Q: What is the target, and where does the binder sit?

A: It is the STAS domain of high affinity sulfate transporter 1 from Stylosanthes hamata. The site is an exposed strand edge flanked by helices and loops, where a 71-residue minibinder lays its second strand. All structures and binding outcomes here are predicted rather than measured.

Q: The target sequence is: QYPKAAQIPGMLIIRVDSAIYFSNSNYIKERILRWLIDEGAQRTESELPEIQHLITEMSPVPDIDTSGIHAFEELYKTLQKREVQLILANPGPVVIEKLHASKLTELIGEDKIFLTVADAVATY

The starting binder, our first incumbent, is: MRVYVSTIEFGNFTQVIEYITDDEDISPEEAMERMAALDLEQLKEALKDQLTPEELEALDDFVVSEAVEVR

What do leucine in place of Gln15 and aspartate in place of Glu18 do to the complex's strength?

A: They are predicted to weaken it. Both lie on the binder's second strand. Leucine still meets target Ile13, but aspartate, probably too short, loses target Trp35, and the binder shifts.

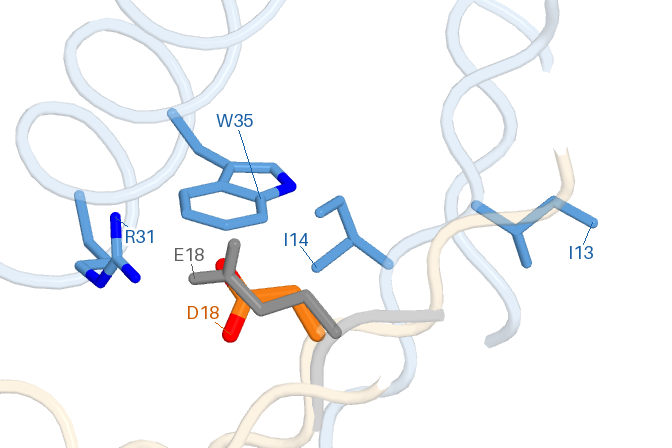
Aspartate in place of Glu18 near target Ile13, Ile14, Arg31 and Trp35, with the old side chain gray, the new orange and the target blue. Throughout, dashed lines are the polar contacts of just the one model drawn; the description keeps to bonds found in a majority of the models.

Q: Does binding get worse or better with alanine in place of Thr14?

A: Better, the prediction says, so this mutant becomes the incumbent. Either strand residue makes a backbone hydrogen bond with target Gln7, leaving the gain unexplained.

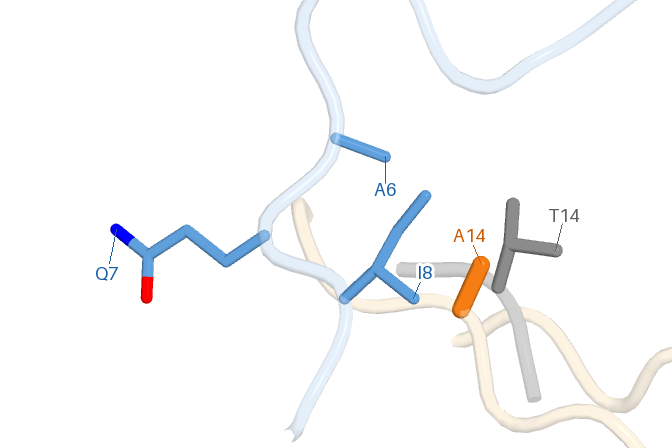
Alanine in place of Thr14, near target Ala6, Gln7 and Ile8.

Q: Does aspartate in place of Gln42 reduce affinity?

A: Yes, predicted affinity falls sharply. The glutamine, on the binder's second helix, rests against target Ala118. The mutant has no reliable placement from which to read a cause.

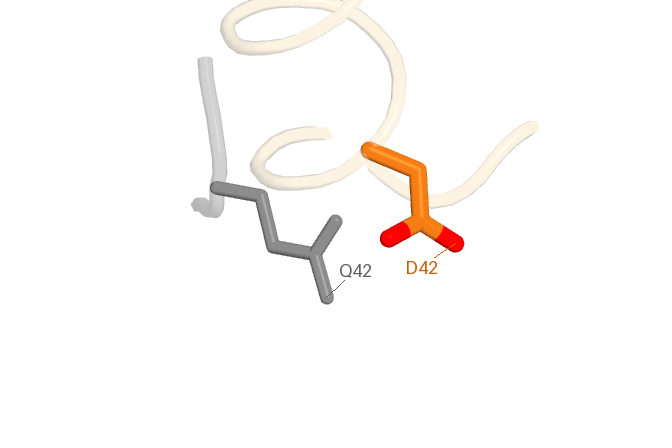
Aspartate in place of Gln42, with the old binder overlaid on the new pose.

Q: Could leucine in place of Ala46 and glutamine in place of Arg71 tighten the hold?

A: Yes, a tighter hold is predicted, and both are kept. On the second helix, leucine trades target Ala118 for Ile55, Ala89 and Phe114, plausibly burying more nonpolar surface. The binder's last residue stays peripheral, though neither mutation is tested alone.

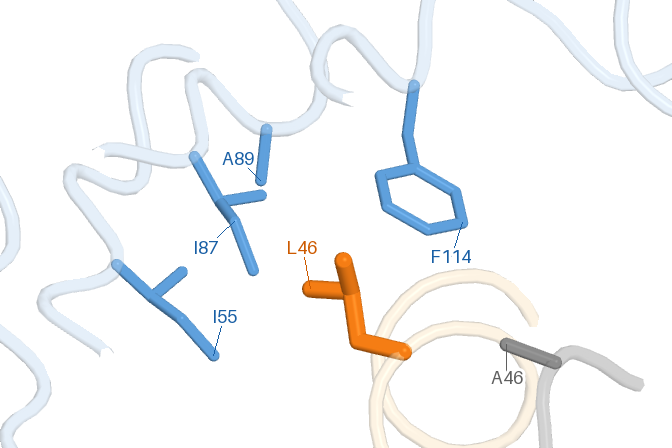
Leucine in place of Ala46, binders overlaid, near target Ile55, Ile87, Ala89 and Phe114.

Q: With tryptophan in place of Tyr4 and lysine in place of Arg34, does the binder attach better?

A: No, it is expected to attach less well. Position 4, on the first strand, has no lasting target contact either way. Lysine, on the first helix, keeps the salt bridge to target Asp17 and adds a backbone hydrogen bond to target Arg15, so the cause is unclear.

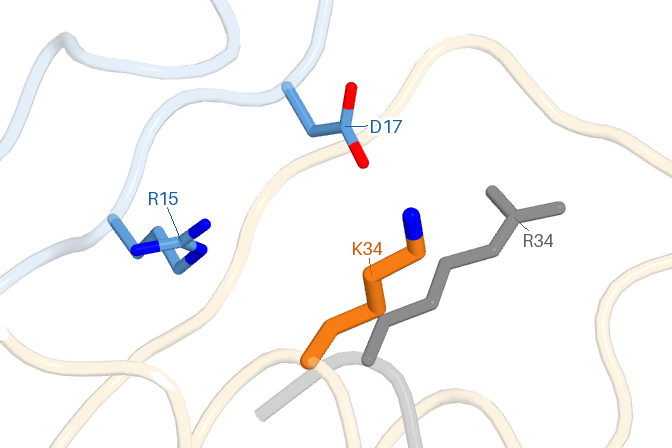
Lysine in place of Arg34, near target Arg15 and Asp17.

Q: What do glutamate in place of Gln42, alanine in place of Leu46 and arginine in place of Gln71 do to the complex?

A: They weaken it in the model. Position 42 loses its hydrogen bond to target Asn90, and alanine gives up target Ile55, Ala89 and Phe114. Either loss could matter.

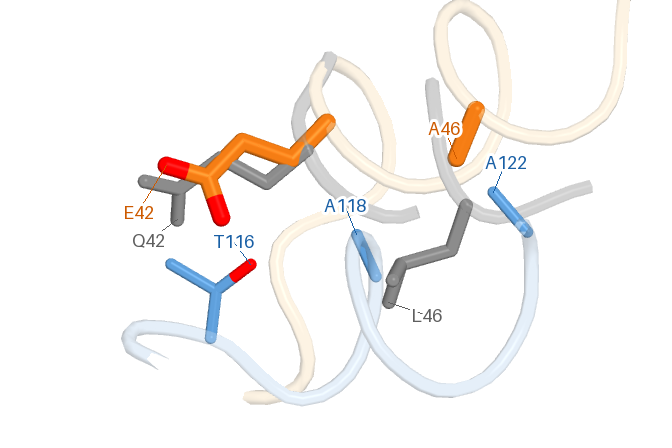
Alanine in place of Leu46 and glutamate in place of Gln42, binders overlaid, near target Thr116, Ala118 and Ala122.

Q: Is binding worse or better with phenylalanine in place of Leu47?

A: Neither, by prediction, so leucine stays. This second-helix position keeps target Ile8 and Met11 and adds Ile13, but losses elsewhere, including bonds to target Asp17, may offset that.

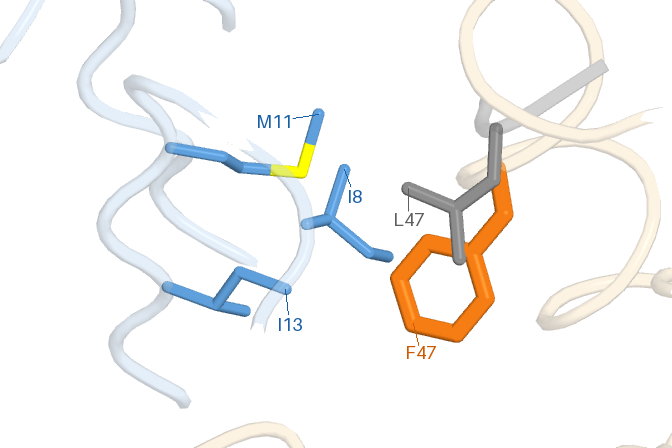
Phenylalanine in place of Leu47, near target Ile8, Met11 and Ile13.

Q: Do alanine in place of Val3, lysine in place of Arg34 and aspartate in place of Gln42 reduce affinity?

A: No, computed affinity increases, and all three carry forward. Alanine still touches target Arg31, aspartate keeps the hydrogen bond to target Asn90, and position 34 swaps its salt bridge for a backbone bond to target Arg15. Both the lysine and the aspartate appear in earlier losing mutants, so context apparently matters.

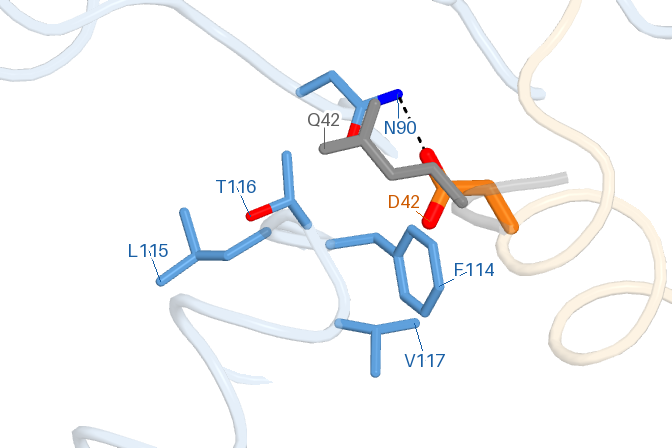
Aspartate in place of Gln42, near target Asn90, Phe114 and Thr116.

Q: Could phenylalanine in place of Leu47 tighten this incumbent's hold?

A: No, the modelled hold loosens. Leucine lies against target Pro9 and Met11, while the ring keeps only Met11. Extra bulk seems unhelpful in either background.

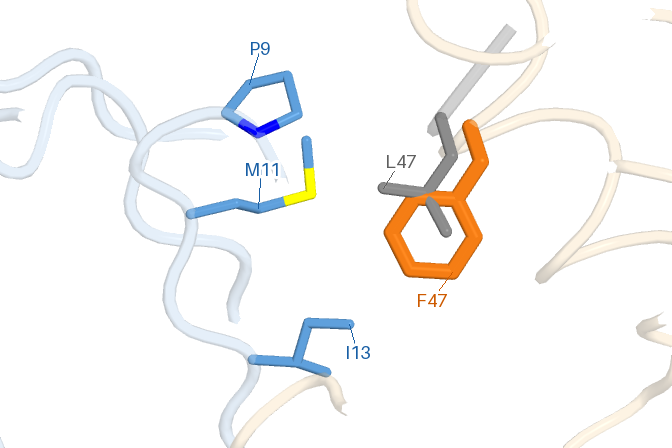
Phenylalanine in place of Leu47, near target Pro9, Met11 and Ile13.

Q: With serine in place of Gln15 and lysine in place of Asp22, does it attach better?

A: No, predicted attachment is far poorer. In the incumbent, Gln15 bonds to the backbone of target Met11 and touches Ile13, while the binder's loop residue Asp22 meets target Ser18. The mutant cannot be placed with confidence, and neither mutation can be singled out.

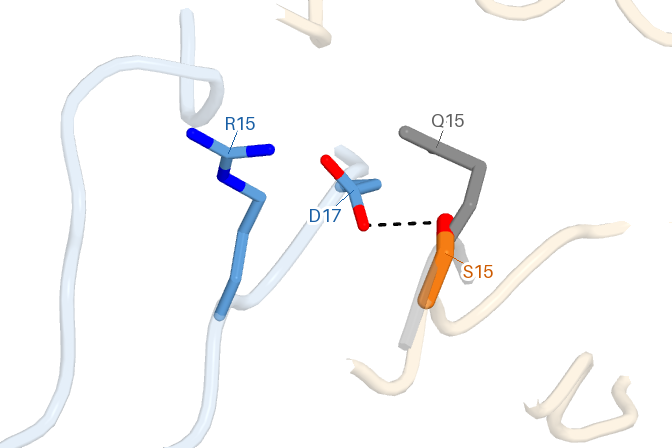
Serine in place of Gln15, binders overlaid, near target Arg15 and Asp17.

Q: What do tyrosine in place of Gln15 and proline in place of Glu18 do to the complex?

A: They greatly weaken the predicted complex, leaving no dependable arrangement. Binder Glu18 pairs backbones with target Ile13 and Arg15 and forms a salt bridge with Arg31. Proline lacks both the amide hydrogen and the charge, a likely problem, although tyrosine may contribute.

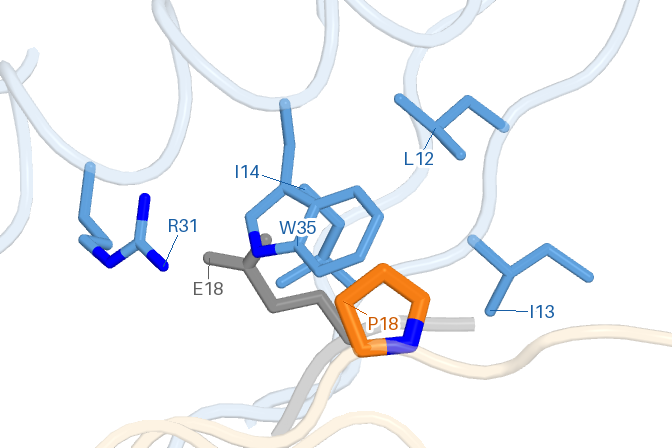
Proline in place of Glu18, near target Ile13, Ile14, Arg31 and Trp35.

Q: Is binding worse or better with threonine in place of Val16 and arginine in place of Gln50?

A: Much worse, as modelled. On the strand, valine contacts target Tyr2, Leu12 and Trp35; threonine keeps only Trp35 and bonds to Gln7. Arginine, on the second helix, reaches target His53. Lost nonpolar packing may outweigh the new hydrogen bonds.

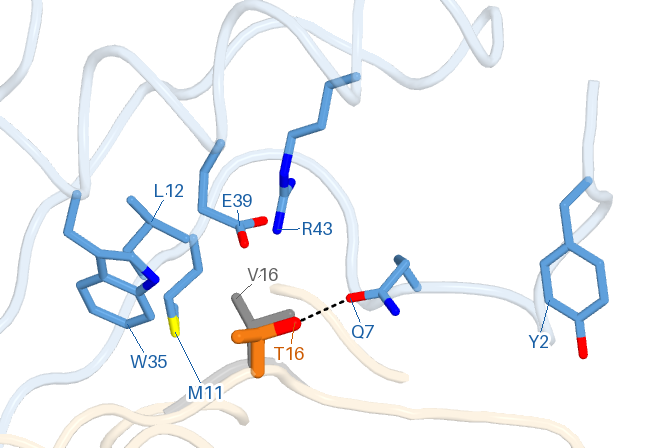
Threonine in place of Val16, near target Tyr2, Gln7, Leu12 and Trp35.

Q: Do leucine in place of Asn12, aspartate in place of Val16 and leucine in place of Ile20 reduce affinity?

A: Yes, predicted affinity decreases. Loop position 12 moves its backbone bond from target Gln7 to Ala6, and position 20 keeps its partners. Aspartate gains salt bridges to target Lys4 and Arg43 but approaches Glu39 and loses Tyr2 and Leu12, again suggesting that position 16 prefers a nonpolar residue.

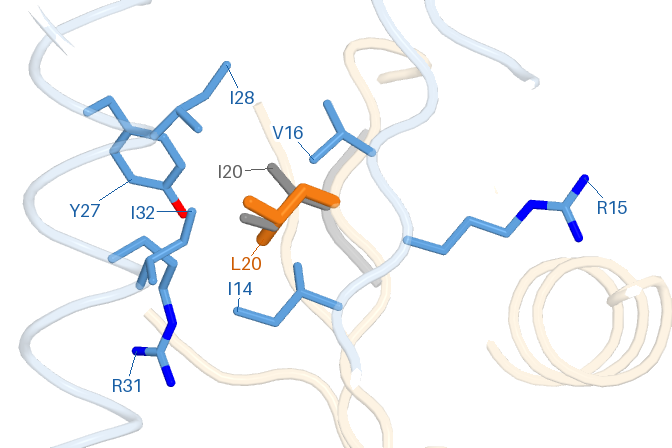
Leucine in place of Ile20, near target Ile14, Ile28 and Arg31.

Q: Could lysine in place of Val5, proline in place of Leu40 and threonine in place of Ser65 tighten the hold?

A: Yes, the computed hold tightens, making this the incumbent. First-strand position 5 leaves target Trp35 and grazes Glu39 and Gln42, while binder Glu18 gains a hydrogen bond to that tryptophan. The other two positions make no consistent target contact, and the credit cannot be assigned.

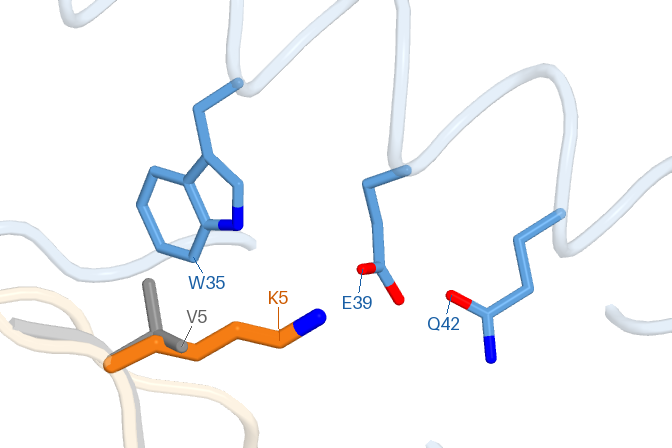
Lysine in place of Val5, near target Trp35, Glu39 and Gln42.

Q: With arginine in place of Tyr19 and valine in place of Glu45, does it attach better?

A: No, it is predicted to attach far less well. On the strand, arginine forms a salt bridge with target Asp17 but brings positive charge beside target Arg15, where tyrosine packs. Repulsion may outweigh the helix valine's wider contact with target Phe114, Leu115 and Thr116.

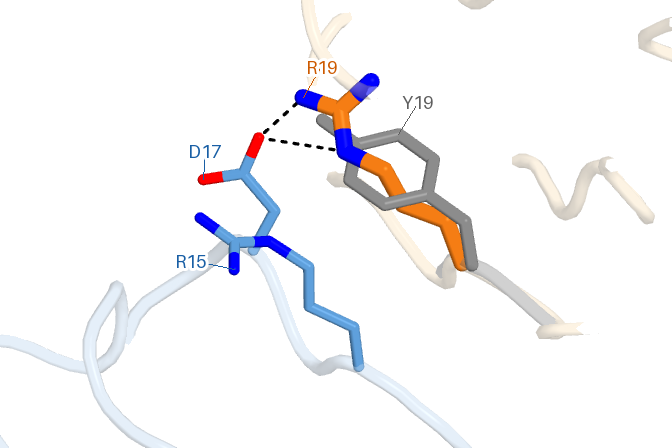
Arginine in place of Tyr19, near target Arg15 and Asp17.

Q: What do serine in place of Phe13 and histidine in place of Tyr19 do to the complex?

A: They weaken it severely in the model. Serine, on the strand, loses target Gln7 and Pro9. Histidine still bonds to target Asp17 but no longer lies against Arg15. The binder shifts, perhaps for want of that packing.

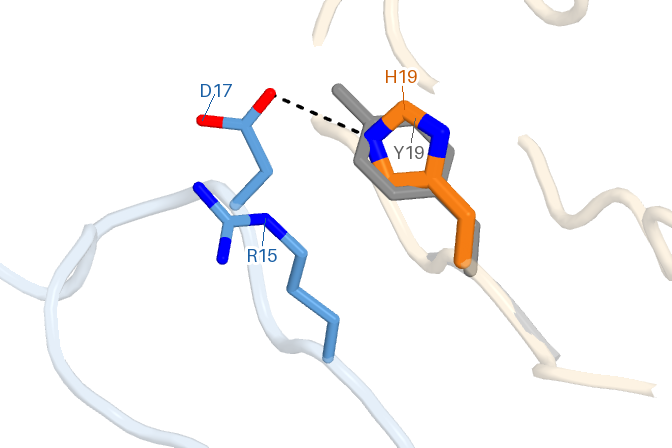
Histidine in place of Tyr19, near target Arg15 and Asp17.

Q: Is binding worse or better with threonine in place of Gln15 and lysine in place of Tyr19?

A: Far worse, by prediction. Threonine touches target Ile8 instead of Met11 and Ile13. Lysine pairs with target Asp17 but loses Arg15, suggesting again that a salt bridge cannot replace tyrosine's ring.

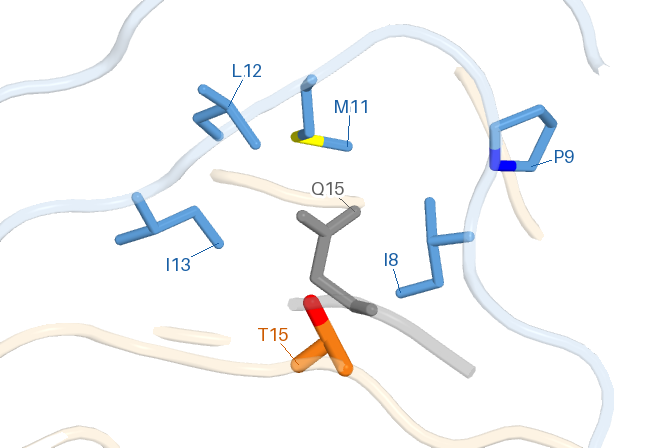
Threonine in place of Gln15, near target Ile8, Met11 and Ile13.

Q: Which design comes out best overall?

A: The incumbent carrying Ala3, Lys5, Ala14, Lys34, Pro40, Asp42, Leu46, Thr65 and Gln71. It is predicted to bind far better than the start, with a confidently modelled interface.

Its sequence is: MRAYKSTIEFGNFAQVIEYITDDEDISPEEAMEKMAALDPEDLKELLKDQLTPEELEALDDFVVTEAVEVQ

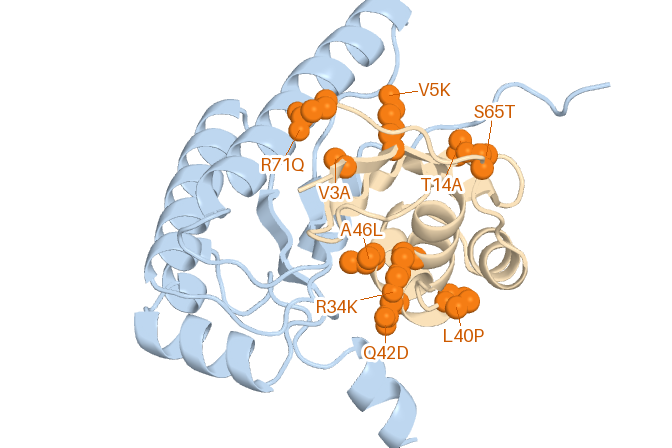
The final complex, with the target pale blue, the binder pale orange and side chains that differ from the start as orange spheres.

Q: What does this target want from a binder?

A: The predictions favor a strand that pairs backbones with target Gln7, Ile13, Arg15 and Asp17. Along it, they favor binder Phe13 against target Pro9, Gln15 bonding to target Met11, nonpolar Val16 beside target Trp35, and Glu18 reaching target Arg31 and Trp35. Binder Tyr19 spans target Arg15 and Asp17, and Ile20 covers target Ile14 and Ile28. On the binder's second helix, they favor leucines at 46 and 47, the first against target Ile55 and Phe114, the second against target Pro9 and Met11.

They disfavor proline or aspartate at binder position 18, polar residues at 16, positive charge at 19, replacing Gln15, and extra bulk at 47, while aspartate at 42 depends on context. Most of these preferences are inferred from combined mutations, so they are less certain for any single residue.